Designing a minibinder against a Vibrio alanine acetyltransferase

This site on a Vibrio alanine acetyltransferase poses a mixed chemical problem: a binder must cover greasy and aromatic side chains while satisfying a strand's backbone hydrogen bonds and accommodating nearby charges. All structures and binding effects here are predictions from scoring modelled interfaces, not measurements.

Target sequence: MNYESGIFRVRELREADANSLFNMYSGSSSSAKYISTLPHDTVETTLTKIKQWRKVYSENAPKVCVYGVAASPDDFVFGLVVFVFNEQYAEIHFGISD

Starting binder, 87 residues: MELKEVSEEEREKFREEIPEFFSDEDIKVYEVDLEEPDEVAELISDAPVSELLPLLFKMLKEEGKPAKIYLFLDKDGNVLFLAVERR

This is the structural model for those sequences.
Amino acid sequence: MNYESGIFRVRELREADANSLFNMYSGSSSSAKYISTLPHDTVETTLTKIKQWRKVYSENAPKVCVYGVAASPDDFVFGLVVFVFNEQYAEIHFGISD
Amino acid sequence: MELKEVSEEEREKFREEIPEFFSDEDIKVYEVDLEEPDEVAELISDAPVSELLPLLFKMLKEEGKPAKIYLFLDKDGNVLFLAVERR
């Protein structure tokens, strides 16, 4: 998945995104509004979560998918988009760095 | 421009189907149009979020037929989440 506007891109997370995501978003207390396990204490926690979230991308009908919001064109991740699927609705939760 | 706050009947359906977000009476729910992303900008107090929403609407249009989309706001105009009705 890779969608782009003039200043944002929504794409799959990569392990290399861990530092950017941690420093810009997941290490911040404001991120707790959208993901109950946030904020992360260290970049290693963020990396571990990215590894876990990446496993879902190969599933046929996942219940929860986590994607990164990246700057365009520099491609550093500074936010998350979370899709939660059920039979009646797809919920879209999101947050980005201030 | 006209944004439609959902009826009380629709609101009660959401309380039943997405109960974790409906314990708070202050949450407002609006039906929004994928073709009119600028309409939601006037409801939203968070400017960075108002720039992200057009991208999310583009994603929804490209992934399939447009469906009913609902915007959930807290009392201060912060976006809590979107719900997209599946067809």

The binder lays its third helix across the target's sheet and pairs its third strand with the target's Gln88 to Ile92. Each design is built on and compared with the reference, the best binder so far. Substitutions always refer to the binder.

Problem: The binder's Leu53 meets target Phe94, Leu55 covers target Tyr3, Phe8 and Val10, Lys58 grazes target Glu4, and Tyr70 meets target Tyr89. What does Leu53Glu + Leu55Lys + Lys58Phe + Tyr70Asp do?

Solution: Predicted affinity falls sharply, and no reliable binding mode emerges. Placing charges against nonpolar surfaces is a likely cause.

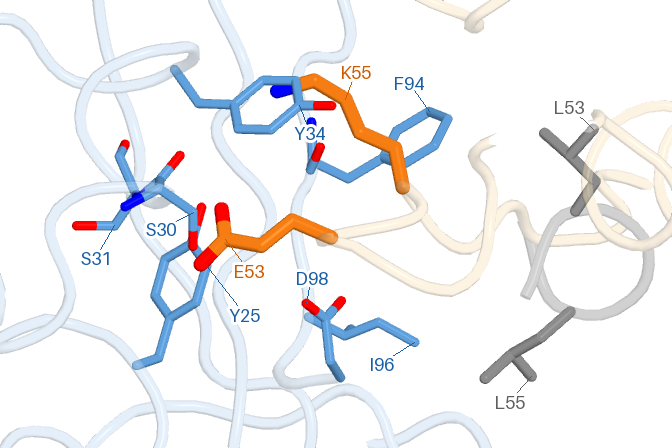
Leu55Lys and Leu53Glu, overlaid on the earlier pose near target Tyr34, Phe94 and Ile96, with old side chains gray, new ones orange and target residues blue. Each close-up shows one of several predicted models, with close polar atoms joined by dashes; some don't hold up in repeat predictions, and the text doesn't count them.

Problem: The binder's Leu52 rests on target Phe8 and Phe94, while Arg86 hydrogen-bonds to the backbone of target Asn86 and Gln88. How does Leu52Arg + Arg86His fare?

Solution: It is far inferior by the score, with an uncertain placement. Arginine probably suits the aromatic patch poorly, though histidine may contribute.

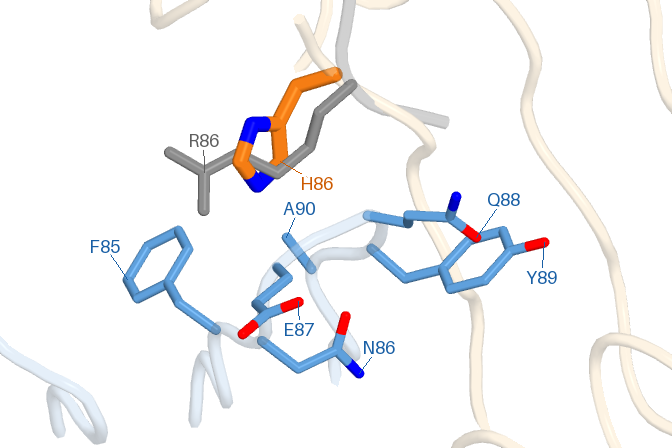
Arg86His beside target Asn86, Gln88 and Tyr89.

Problem: The binder's Phe14 and Arg86 both lean on target Tyr89. What follows from Phe14Gly + Arg86Val?

Solution: Predicted affinity is about unchanged, and the reference stays. Gly14 loses contact, while Val86 keeps the backbone bond to target Gln88 and still meets Tyr89. Neither original side chain seems essential.

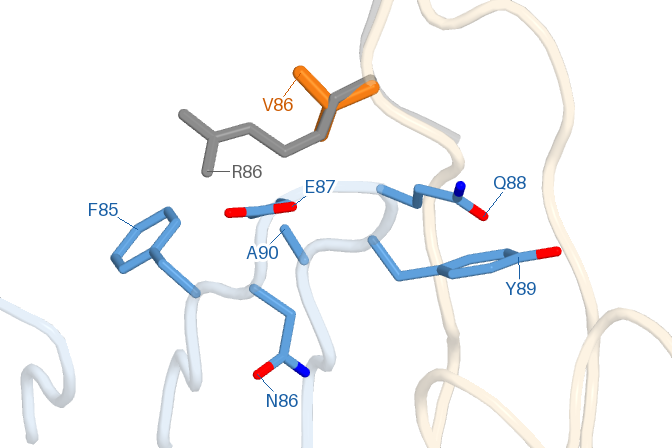
Arg86Val beside target Asn86, Gln88 and Tyr89.

Problem: The binder's Glu51 touches target Ile7 and Phe8, and its Leu53, Glu62 and Phe81 touch target Phe94, Tyr3 and His93, respectively. What about Glu51Ser + Leu53Met + Glu62Ala + Phe81Tyr?

Solution: A large predicted loss follows, leaving no dependable pose. Shortening both glutamates may remove useful contact, but the cause is unresolved.

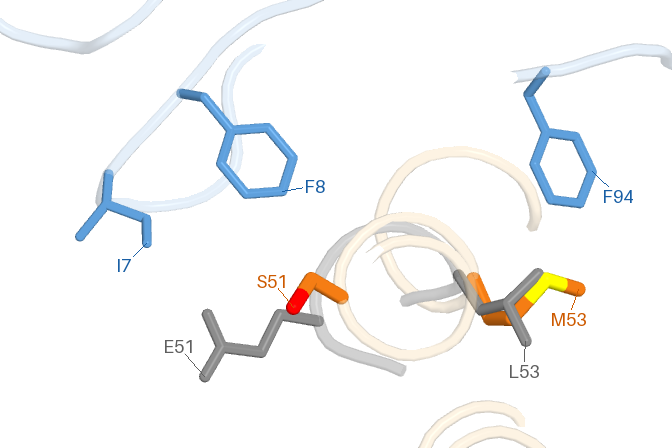
Glu51Ser and Leu53Met near target Ile7, Phe8 and Phe94.

Problem: The binder's Phe14 and Arg86 meet target Tyr89, Leu53 meets target Phe94, and Leu80 brushes target Tyr34 and His93. How does Phe14Leu + Leu53Arg + Leu80Glu + Arg86Ile compare?

Solution: The predicted effect is strongly negative, and the binder cannot be placed reliably. Since positions 14 and 86 tolerate other changes, the new charges at 53 and 80 are the likelier causes.

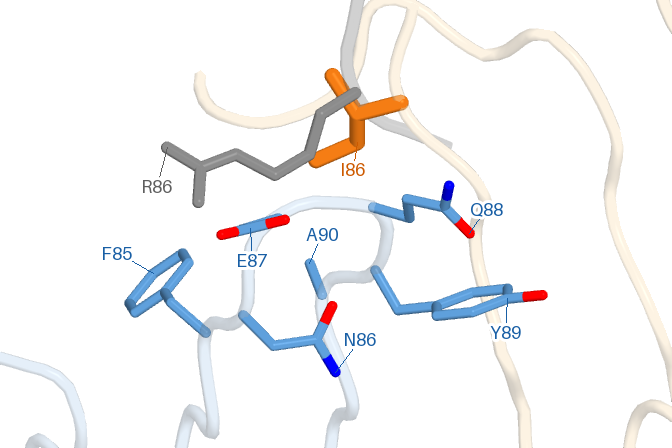
Arg86Ile near target Asn86, Gln88 and Tyr89.

Problem: The binder's Leu52 touches target Phe8 and Phe94, and its Leu60, Tyr70 and Phe81 touch target Ile92, Tyr89 and His93, respectively. What comes of Leu52Val + Leu60Ile + Tyr70Leu + Phe81Gln?

Solution: Predicted affinity falls steeply, with no settled arrangement. Losing two rings and shortening a leucine may leave too little nonpolar contact.

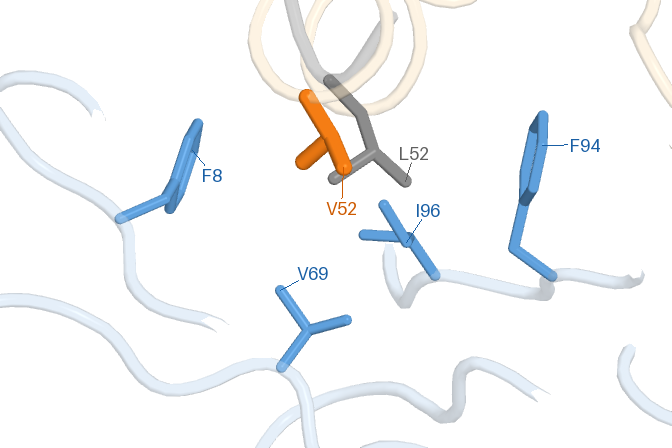
Leu52Val among target Phe8, Val69, Phe94 and Ile96.

Problem: The binder's Leu56 sits against target Val81 and Phe94, and Ala83 skims target Tyr89 to Glu91. What does Leu56Gln + Ala83Glu give?

Solution: The design is much inferior by the score, and its docking is uncertain. Glutamine may be too polar for this hollow, and glutamate may repel target Glu91.

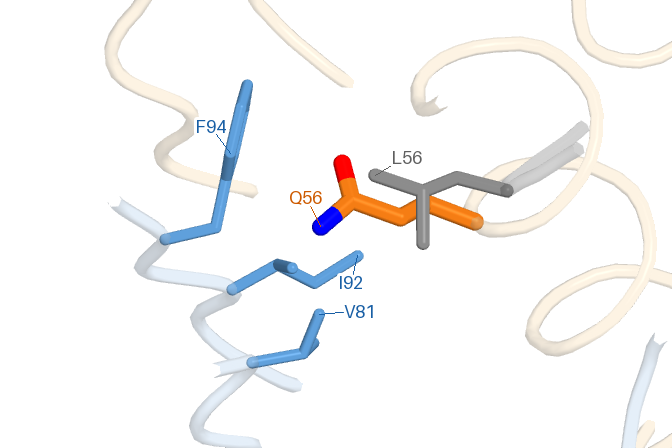
Leu56Gln near target Val81, Ile92 and Phe94.

Problem: The binder's Glu17 and Glu85 touch target Tyr89, Val49 meets target Phe94, and Leu80 grazes target His93. How does Glu17Gln + Val49Lys + Leu80Asn + Glu85Asp perform?

Solution: The predicted effect is negative. Gln17, Asn80 and Asp85 hydrogen-bond to target Tyr89, His93 and Gln88, respectively, but Lys49 hardly reaches target Phe94 and Leu53 loses it. The new bonds apparently fail to repay the lost packing.

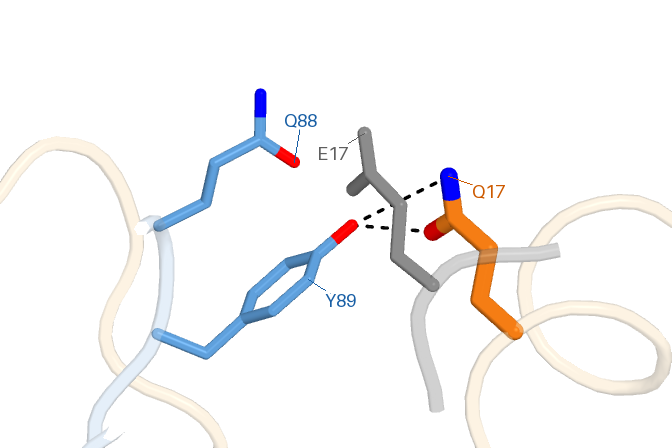
Glu17Gln beside target Gln88 and Tyr89.

Problem: The binder's Phe14 lies against target Tyr89, and Leu56 against target Val81 and Phe94. What happens with Phe14Trp + Leu56Gln?

Solution: The predicted loss is large, and no trustworthy complex forms. Both designs containing Gln56 fare this way, which suggests that a polar amide is costly here, although it is never tested alone.

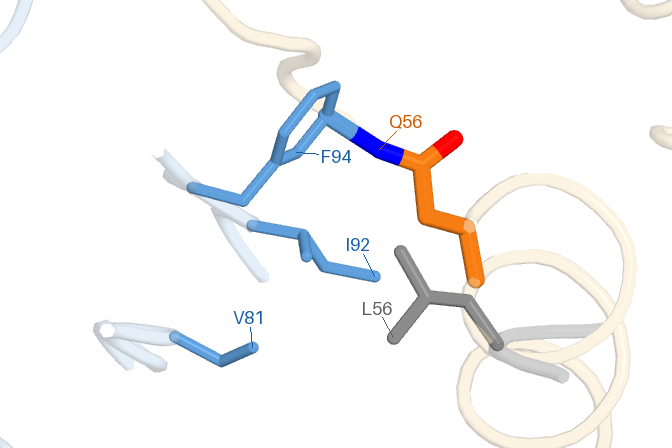
Leu56Gln facing target Val81, Ile92 and Phe94.

Problem: The binder's Val79 touches target Phe94, and Ala83 lies just within reach of target Glu91. What is the effect of Val79Thr + Ala83Arg?

Solution: The score is roughly level, so neither substitution is kept. Thr79 retains its contact and Arg83 forms a salt bridge with target Glu91. The binder's Phe14 and Glu17 lose target Tyr89, perhaps cancelling any benefit.

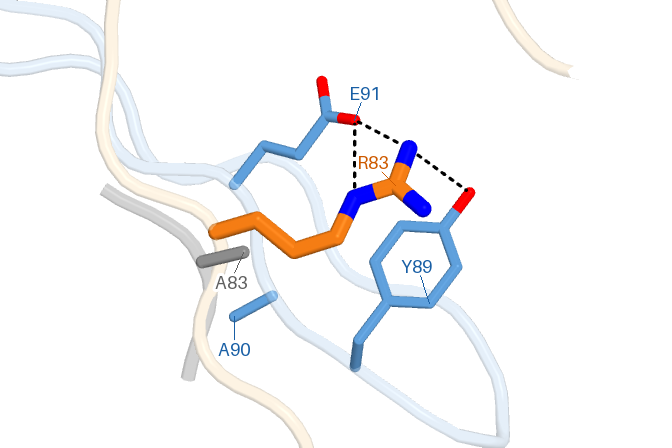
Ala83Arg beside target Tyr89, Ala90 and Glu91.

Problem: The binder's Pro48, in the third helix, rests on target Ile96. What does Pro48Arg do?

Solution: Predicted affinity rises, and this design becomes the reference. Arg48 keeps the contact with target Ile96, reaches Asp98 and hydrogen-bonds to the backbone of Ser97. Its long chain probably preserves packing while carrying a positive tip toward an acidic loop.

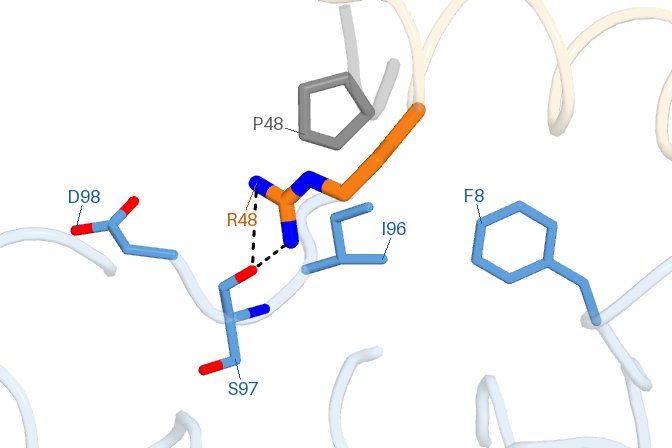
Pro48Arg near target Phe8, Ile96, Ser97 and Asp98.

Problem: The binder's Ile18 and Ala83 lie by target Glu91, Leu55 covers target Tyr3, Phe8 and Val10, and Leu60 meets target Ile92. How does Ile18Phe + Leu55Met + Leu60Ile + Ala83Gly fare?

Solution: It is inferior by the score. Met55 and Ile60 keep their partners, but Phe18 and Gly83 make only glancing contact, and the binder's Asp74 loses its salt bridge to target Lys33. Glycine may also loosen the pairing strand.

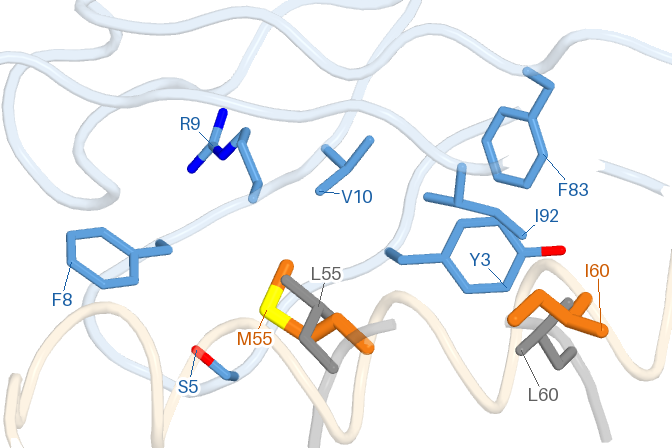
Leu55Met and Leu60Ile near target Tyr3, Phe8, Val10 and Ile92.

Problem: The binder's Glu17 hydrogen-bonds to target Tyr89, Asp33 has no steady partner, Leu53 meets target Phe94, and Met59 spans target Met1, Tyr3, Val10 and Phe83. What about Glu17Phe + Asp33Glu + Leu53Val + Met59Ile?

Solution: Predicted affinity holds about steady, and the reference stands. Phe17 touches target Tyr89 without the hydrogen bond, Val53 scarcely reaches target Phe94, and Ile59 loses target Phe83. These nonpolar replacements seem tolerable together.

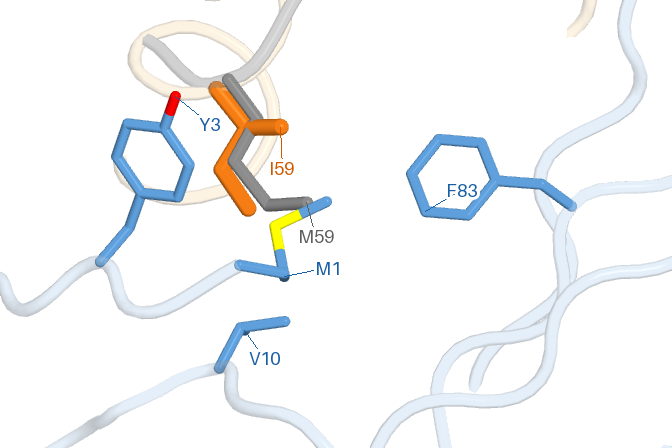
Met59Ile among target Met1, Tyr3, Val10 and Phe83.

Problem: The binder's Phe14 and Glu85 touch target Tyr89, while Glu20 and Lys65 lack steady partners. What comes of Phe14Leu + Glu20Ser + Lys65Leu + Glu85Lys?

Solution: The result is a predicted gain, and all four substitutions enter the reference. Ser20 hydrogen-bonds to target Glu91 and His93, Leu14 and Lys85 keep target Tyr89, and Leu65 brushes target Phe85. The new bonds and the removal of acids near target Glu91 may help, but no substitution is isolated.

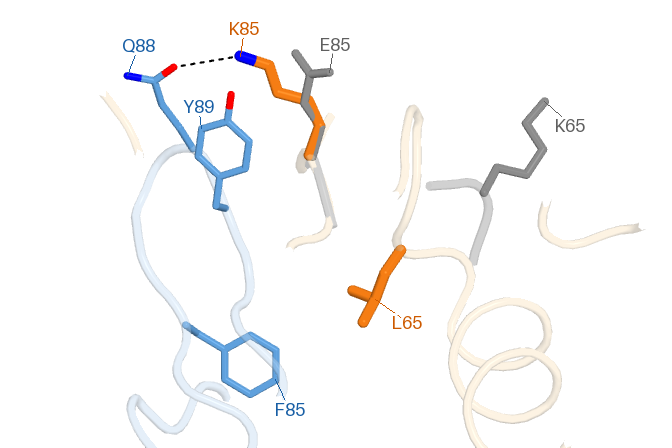
Glu85Lys and Lys65Leu near target Phe85, Gln88 and Tyr89.

Problem: The binder's Val6 and Phe22 sit in loops without lasting target contact. What does Val6Ala + Phe22Glu change?

Solution: The predicted effect is neutral, and neither is carried forward. Both new residues also stay off the target, which probably explains it.

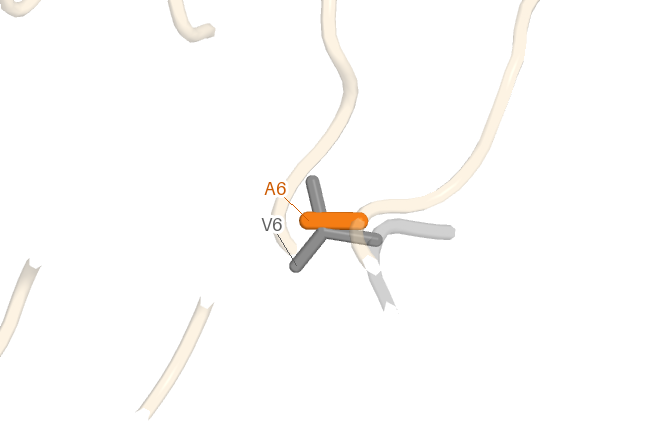
Val6Ala, with no target residue close enough to draw.

Problem: The binder's Glu17 and Ile18 meet target Tyr89, Ile18 also touches target Glu91, and Leu52 and Leu56 share target Phe94. How does Glu17Arg + Ile18Val + Leu52Ile + Leu56Val compare?

Solution: Predicted affinity falls. Ile52 adds target Val69, but Val56 no longer reaches target Val81, and the hydrogen bonds from position 17 to target Tyr89 and from Ser20 to target Glu91 disappear. Shorter side chains and a displaced loop could both contribute.

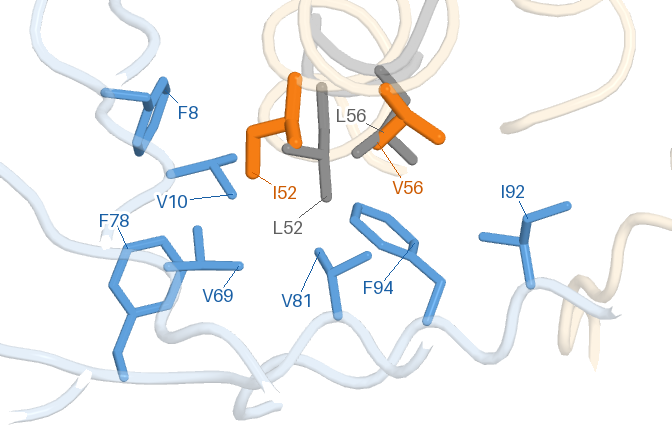
Leu52Ile and Leu56Val among target Phe8, Val69, Val81 and Phe94.

Problem: The binder's Met1 makes no steady contact, and Pro19 grazes target Asn86 and Glu91. What follows from Met1Gly + Pro19Arg?

Solution: The predicted effect is positive, making this the reference. Arg19 lies against target Val84, and its backbone hydrogen-bonds to target Glu91. Replacing proline frees a backbone NH, a plausible reason since Gly1 stays off the target, though the two are not tested separately.

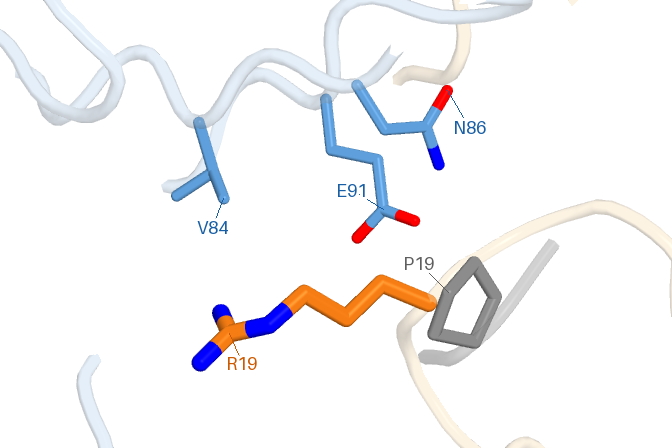
Pro19Arg near target Val84, Asn86 and Glu91.

The best design overall carries Met1Gly + Phe14Leu + Pro19Arg + Glu20Ser + Pro48Arg + Lys65Leu + Glu85Lys. It is far superior to the start by the score, and its interface is predicted with confidence.

Final binder: GELKEVSEEEREKLREEIRSFFSDEDIKVYEVDLEEPDEVAELISDARVSELLPLLFKMLKEEGLPAKIYLFLDKDGNVLFLAVKRR

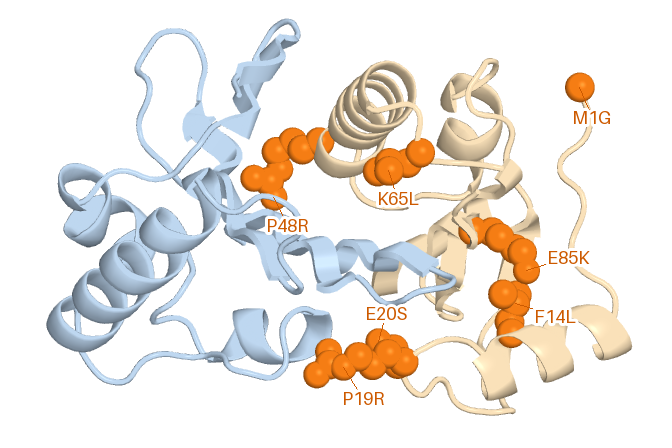
The final complex, with the target pale blue, the binder pale orange and side chains that differ from the start as orange spheres.

The predictions favor a nonpolar helix face, with the binder's Val49, Leu52, Leu53 and Leu56 around target Phe94, Leu55 and Met59 over target Tyr3 and Val10, and Leu60 on target Ile92. Beside it, binder positions 82, 84 and 86 pair with the target's strand through their backbones, so the side chain at 86 has some freedom.

At the rim, the predictions favor arginine at binder position 48, reaching target Ser97 and Asp98. With less certain individual credit, they also favor a free backbone NH at 19 and a small hydrogen-bonding side chain at 20, facing target Glu91 and His93. They disfavor designs that put charges or polar amides on the nonpolar face, shorten Leu52 or Leu56, or trade its packing for hydrogen bonds elsewhere.